Mutations in an antibody Fv modelled against an S1 RNA-binding domain-containing protein

Target, an S1 RNA-binding domain-containing protein: MSLTNHQETTVTVTAVASVGSQVHADGTSGFIDQTKHPSWWSPDVPPPRVGDRLHAVVLDDSRTPPRLSALREDIEIARVLRSDG

Starting Fv, numbered sequentially along each chain: VH: QVQLVQSGAEVKKPGASVKVSCKASGYTFTNYVMHWVRQAPGQGLEWVGWILLPNGYTFYAQKFRGRVTMTRDTSISTAYMELSRLRSDDTAVYYCARDGSNTYDIYFDYWGRGTLVTVSS VL: QAVLTQPPSVSGAPGQRVTISCTGSSSNIGRGKPVHWYQQLPGTAPKLLIYGDNNRPSGVPDRFSGSKSGTSASLAITGLQAEDEADYYCQSLDKSLIEVVFGGGTQLTVL

All structures and binding outcomes described here are computational predictions, not measurements.

The heavy-chain mutant Y57A/Y104V is a poorer predicted binder than the starting Fv, which remains the parent. Heavy-chain Y57 lies against target F31, R63 and P65 and hydrogen-bonds to the P65 backbone; alanine keeps only the F31 and P65 packing. Heavy-chain Y104 fills a pocket lined by target V16, G20, Q34, H37, P47 and P48 and hydrogen-bonds to S21, whereas valine only grazes the site. New backbone hydrogen bonds from heavy-chain T58 to target R63 and R67 apparently do not make up for the two missing rings.

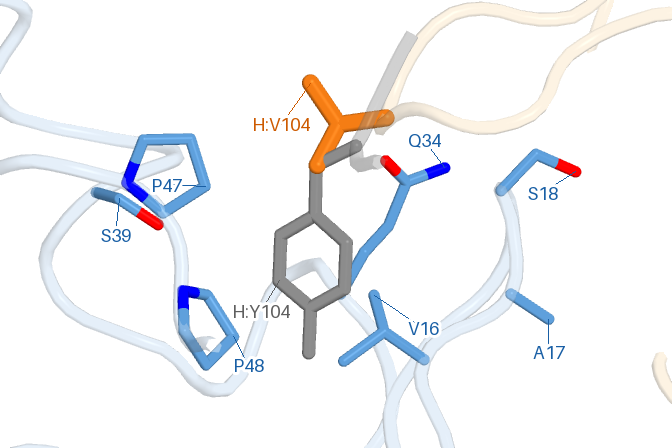
Heavy-chain Y104V near target V16, Q34, P47 and P48, with the old side chain in gray, the new one in orange and target residues in blue. Here and below, any dashes link polar atoms that lie close in one sampled model; the discussion ignores those that don't recur across predictions.

Predicted binding is reduced by heavy-chain N102I, in CDR-H3. Asparagine and isoleucine both merely brush target V16, so the contacts do not explain the result.

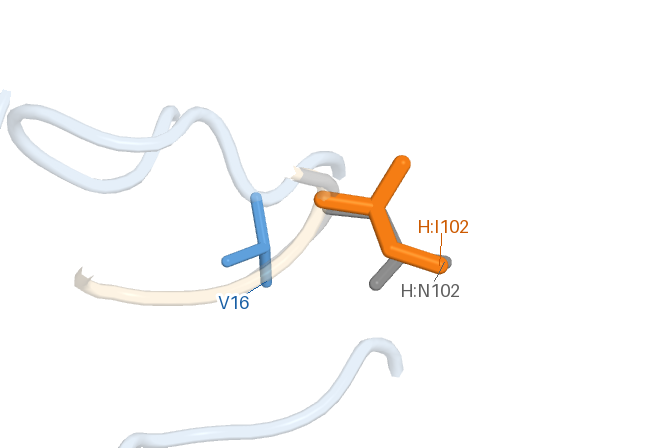
Heavy-chain N102I beside target V16.

Combining heavy-chain V33F/N55I/Y57I with light-chain R31V greatly reduces predicted binding. In the parent, heavy-chain V33 rests on target V19, heavy-chain N55 and Y57 meet target P65, and light-chain R31 hydrogen-bonds to the backbone of target W41. The mutant cannot be placed reliably on the target, so its contacts are unknown and no single mutation can be blamed.

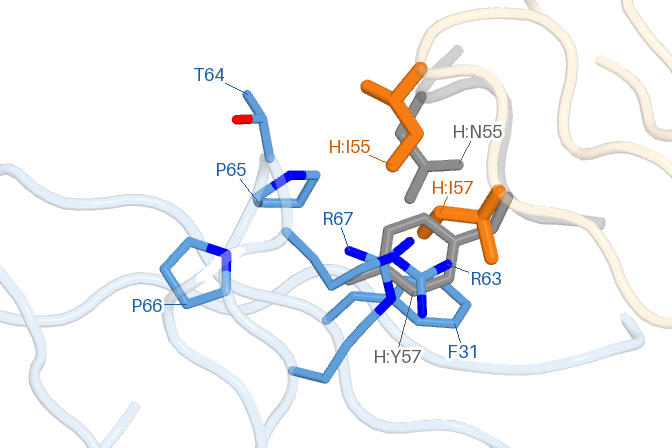
Heavy-chain N55I/Y57I with target F31 and the segment from R63 to R67.

Heavy-chain Y104F leaves predicted binding essentially unchanged, and the parent is retained. Phenylalanine packs against the same pocket residues as tyrosine but, lacking the hydroxyl, gives up the hydrogen bonds to target S21. This suggests that the aromatic ring supplies most of what the position contributes.

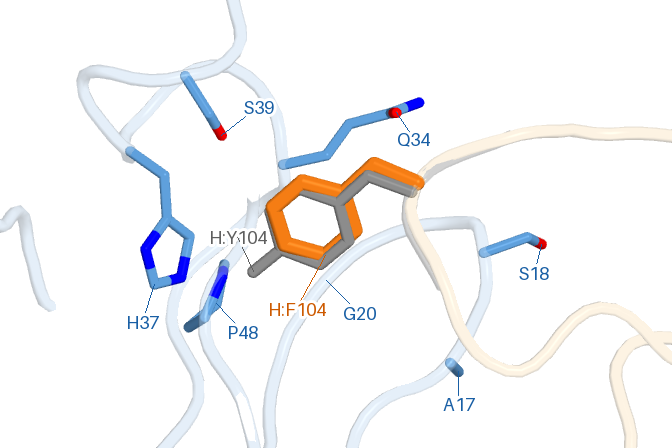
Heavy-chain Y104F among target G20, Q34, H37 and P48.

When heavy-chain Y104F is paired with light-chain K95V, predicted binding is improved, and this mutant becomes the parent. The phenylalanine sits as it does in the single mutant. In CDR-L3, valine preserves the lysine's backbone hydrogen bond to target W40 and its packing there, but loses contact with target W41. Light-chain R31 also comes to rest on target P43. Since Y104F alone is neutral, the gain points to K95V; a compact nonpolar side chain may suit this tryptophan surface better than a long, flexible, charged one.

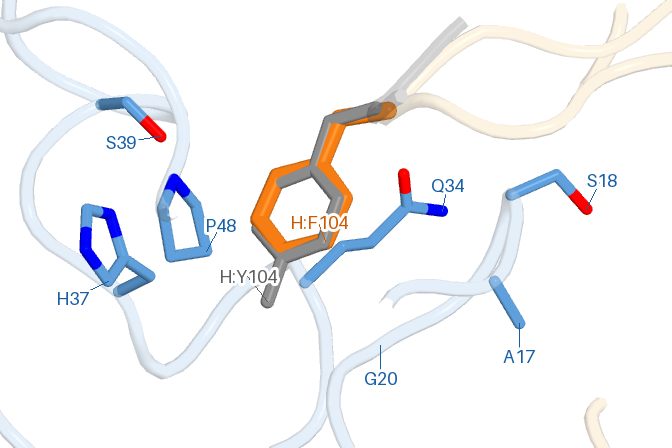
Heavy-chain Y104F in the double mutant, with target G20, Q34, H37 and P48.

Heavy-chain W50G/N55M, in CDR-H2, gives a poorer predicted binder. Methionine adds target F31 to the P65 contact made by asparagine, but glycine has no side chain to replace the tryptophan on target V19. The surroundings also rearrange: heavy-chain V33 leaves V19, while heavy-chain Y57 and F59 move onto it. Y57 gains a hydrogen bond to target D33 but loses its R63 packing and its bond to the P65 backbone. Removing the tryptophan plausibly drives this shift, although the two mutations are not separated.

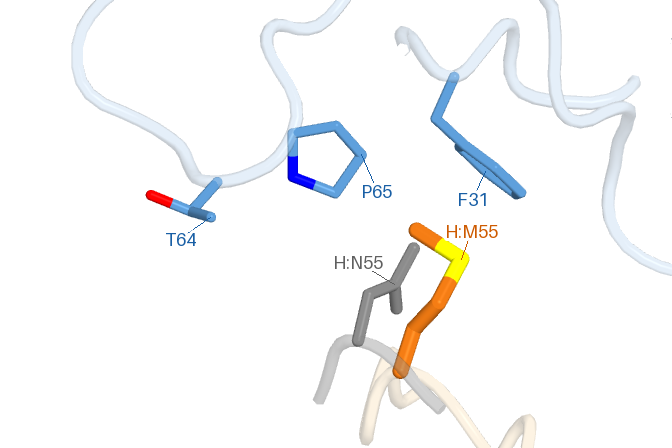
Heavy-chain N55M near target F31, T64 and P65.

Predicted binding falls sharply with heavy-chain W50L/F104L/D105T plus light-chain V95Y. These mutations alter the parent's contacts with target V19, the pocket and W40 all at once, along with a light touch of heavy-chain D105 on target S18. No dependable model of the complex emerges. Exchanging two aromatic side chains for leucine may be costly, but the individual effects cannot be resolved.

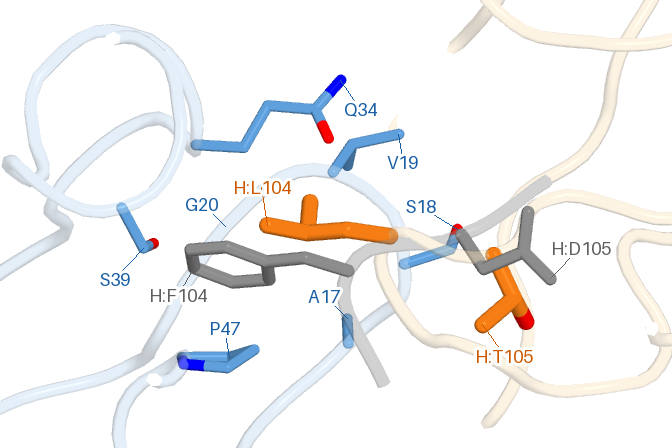
Heavy-chain F104L/D105T overlaid on the parent's pose, near target S18, V19, Q34 and P47.

Heavy-chain W50V on its own yields a much poorer predicted binder. The parent's tryptophan packs against target V19, and with valine the binding arrangement becomes uncertain. Position 50 thus matters more than its modest contact implies, perhaps because the indole also supports the neighbouring loops. Lost bulk cannot be the whole explanation, since the glycine-containing W50G/N55M mutant suffers less.

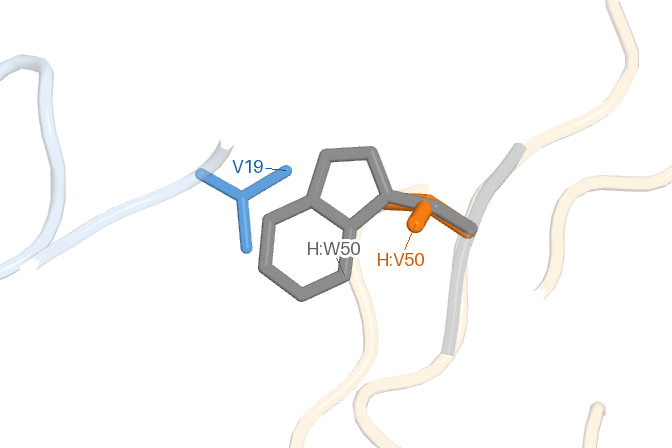
Heavy-chain W50V overlaid on the parent's pose, beside target V19.

With heavy-chain N55F, predicted binding is improved, and the mutation is carried forward. Asparagine packs only against target P65, while phenylalanine reaches Q22 and F31 as well. Heavy-chain Y57 gains a hydrogen bond to the backbone of target T64, although heavy-chain L52 slips off target V19. The likely benefit is that an aromatic ring covers the nonpolar patch of F31 and P65 more fully than a small amide.

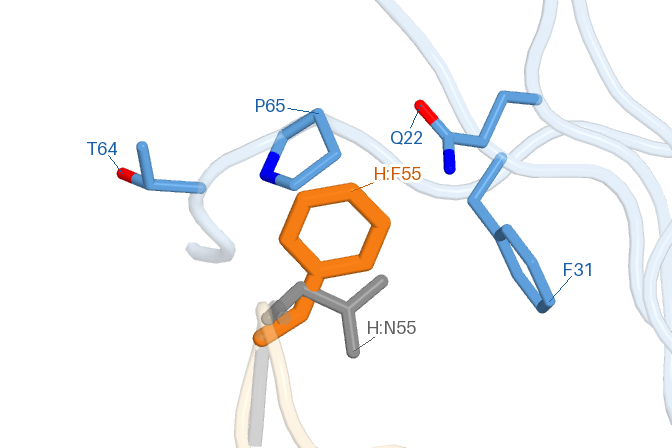
Heavy-chain N55F with target Q22, F31, T64 and P65.

The mutant joining heavy-chain F104Y/I106T to light-chain L93K/I98L is a better predicted binder and replaces the parent. Heavy-chain Y104 recovers the hydrogen bonds to the side chain and backbone of target S21. Heavy-chain T106 skims only target S18, where isoleucine also skimmed V19 and Q34. Light-chain L93 is barely in contact with target W40 in the parent, but lysine lies along that ring and hydrogen-bonds to target Q34, using both its aliphatic stem and its polar tip. Light-chain L98 adds target W41 to the isoleucine's contacts with T35 and W40.

Elsewhere, light-chain K33 gains a hydrogen bond to the target W40 backbone, light-chain V95 shifts its packing from W40 to W41, and heavy-chain L52 returns to target V19. Fuller engagement of the two tryptophans is a plausible source of the gain, but none of the four mutations can be credited alone.

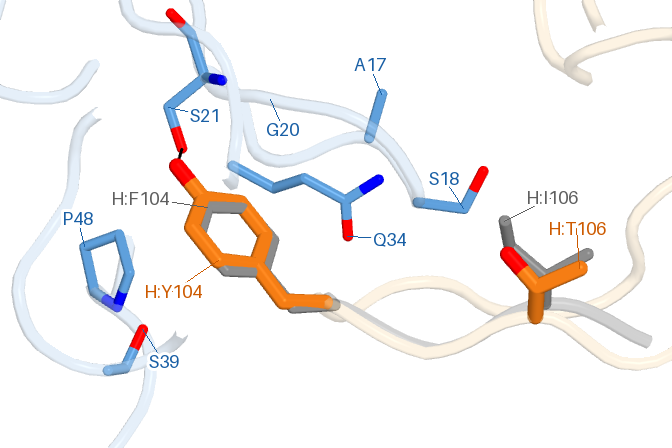
Heavy-chain F104Y/I106T near target S18, G20, S21, Q34 and P48.

Heavy-chain V33F/W50H/D105N together with light-chain L98S strongly reduces predicted binding. In the parent, heavy-chain V33 and W50 both meet target V19, heavy-chain D105 brushes target S18, and light-chain L98 covers target T35, W40 and W41. The mutant's placement is too uncertain to assign contacts. Crowding around V19 and the loss of nonpolar cover on the tryptophans are both possible causes.

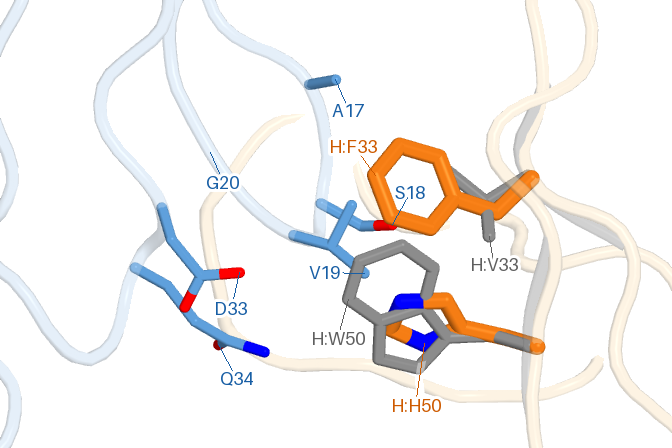
Heavy-chain V33F/W50H overlaid on the parent's pose, near target S18, V19, G20 and D33.

A far poorer predicted binder results from heavy-chain W50V/N102I/T103L/Y104I. It removes the ring on target V19 and the ring in the pocket, and changes two CDR-H3 residues that lightly touch the region around target V16. No trustworthy pose is obtained. W50V and N102I are each unfavourable alone in earlier parents, so the result says little about the other two mutations.

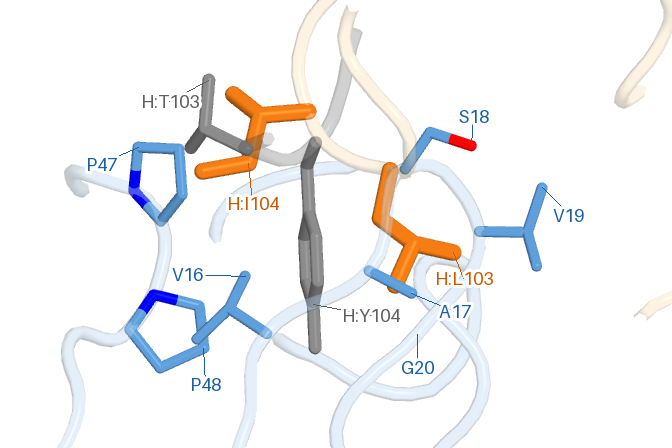
Heavy-chain T103L/Y104I overlaid on the parent's pose, with target V16 to G20, P47 and P48.

For heavy-chain F55Y/N102L/T106N with light-chain E99L, predicted binding is reduced. Heavy-chain Y55 keeps the packing on target F31 and P65 and adds a hydrogen bond to Q22. Heavy-chain N106 turns a glancing contact into hydrogen bonds with target Q34 and the S18 backbone, while heavy-chain L102 still only grazes target V16. In the light chain, position 99 loses its faint contact with target W40, V95 regains packing on W40, and R31 leaves target P43. The contacts offer no clear cause, but they show that added hydrogen bonds do not guarantee a better prediction.

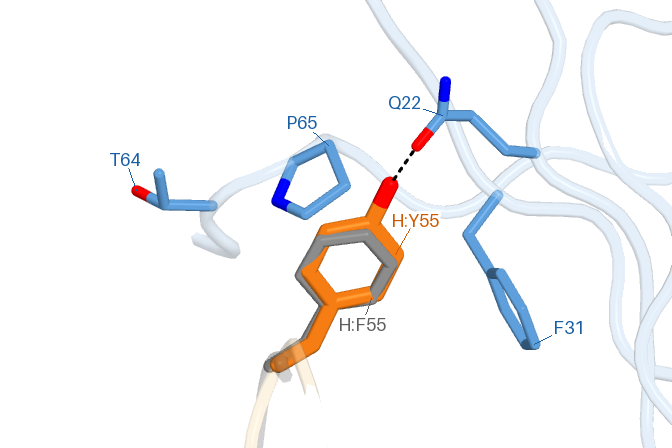
Heavy-chain F55Y with target Q22, F31, T64 and P65.

Light-chain K33Y, in CDR-L1, makes the Fv a poorer predicted binder. Tyrosine hydrogen-bonds to the backbone of target W40, as lysine does. Light-chain V95 gains packing on W40, but light-chain L98 loses target T35. The bulkier ring may disturb the local fit, or the positive charge may matter; these small contact changes do not settle the question.

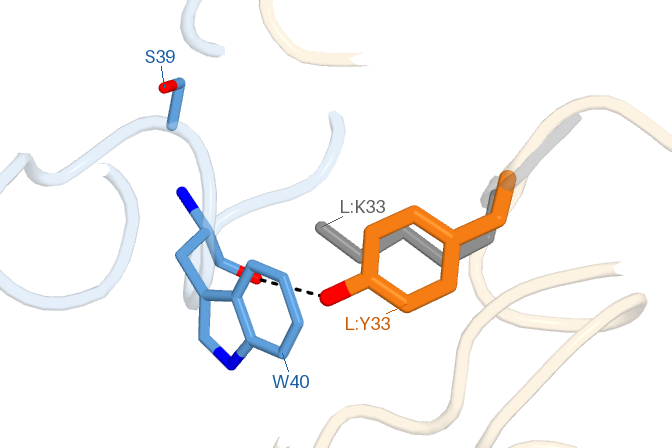
Light-chain K33Y beside target S39 and W40.

Predicted binding is greatly reduced in the heavy-chain mutant Y57W/N102R/T103N/Y104K. Tryptophan at position 57 keeps the packing on target F31, R63, P65 and R67 but loses the hydrogen bonds to the T64 and P65 backbone. Heavy-chain R102 and N103 stay marginal, near target V16. Lysine at position 104 retains only target P47 from the tyrosine's pocket contacts. A flexible, charged side chain is probably a poor substitute for the ring there, though the other mutations may share in the loss.

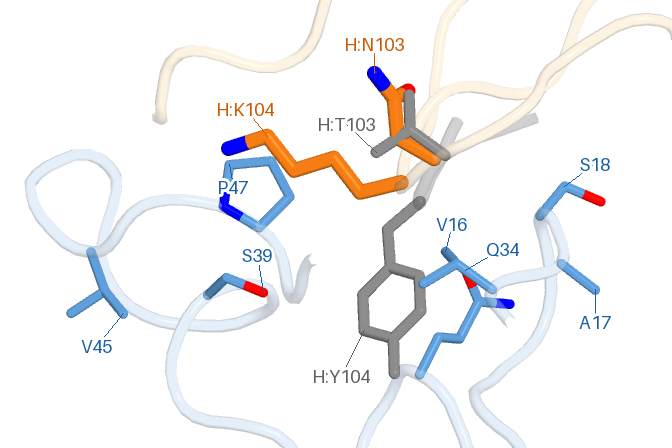
Heavy-chain T103N/Y104K near target V16, A17, S18, Q34 and P47.

The best design overall carries heavy-chain N55F/I106T and light-chain L93K/K95V/I98L, with heavy-chain position 104 back at its original tyrosine. It is a far better predicted binder than the starting Fv, and its interface is modelled with confidence.

Final Fv: VH: QVQLVQSGAEVKKPGASVKVSCKASGYTFTNYVMHWVRQAPGQGLEWVGWILLPFGYTFYAQKFRGRVTMTRDTSISTAYMELSRLRSDDTAVYYCARDGSNTYDTYFDYWGRGTLVTVSS VL: QAVLTQPPSVSGAPGQRVTISCTGSSSNIGRGKPVHWYQQLPGTAPKLLIYGDNNRPSGVPDRFSGSKSGTSASLAITGLQAEDEADYYCQSKDVSLLEVVFGGGTQLTVL

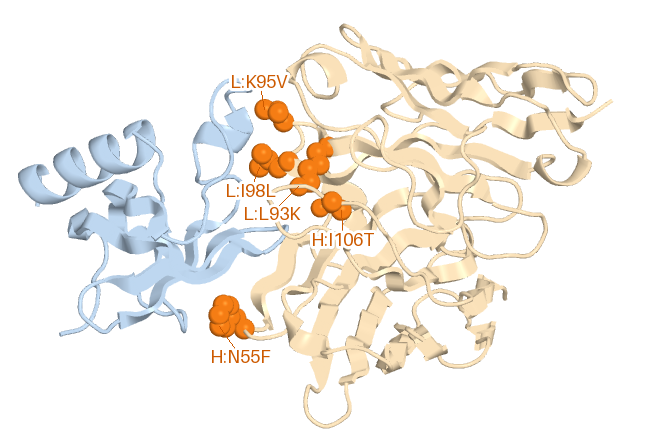
The final complex, with the target in pale blue, the Fv in pale orange and side chains that differ from the start as orange spheres.

Against this target, the predictions favour aromatic heavy-chain residues at three sites. The pocket formed by target V16, G20, Q34, H37, P47 and P48 takes tyrosine or phenylalanine at position 104. Target V19 is best met by heavy-chain W50, accompanied by V33 and L52, while heavy-chain D99 hydrogen-bonds to the adjacent target S18. The patch of target F31 and P65 favours phenylalanine at position 55 and tyrosine at 57, the latter also bonding to the target backbone.

In the light chain, the predictions favour combined packing and hydrogen bonding around target W40 and W41. Aliphatic V95 and L98 cover the rings, R31 and K33 bond to the tryptophans' backbone, and K93 spans target W40 and Q34. The predictions argue against heavy-chain W50V and N102I and light-chain K33Y, each unfavourable alone. They also discourage other replacements of heavy-chain W50, loss of heavy-chain Y57 and non-aromatic residues at heavy-chain position 104, although that evidence comes only from combined mutations.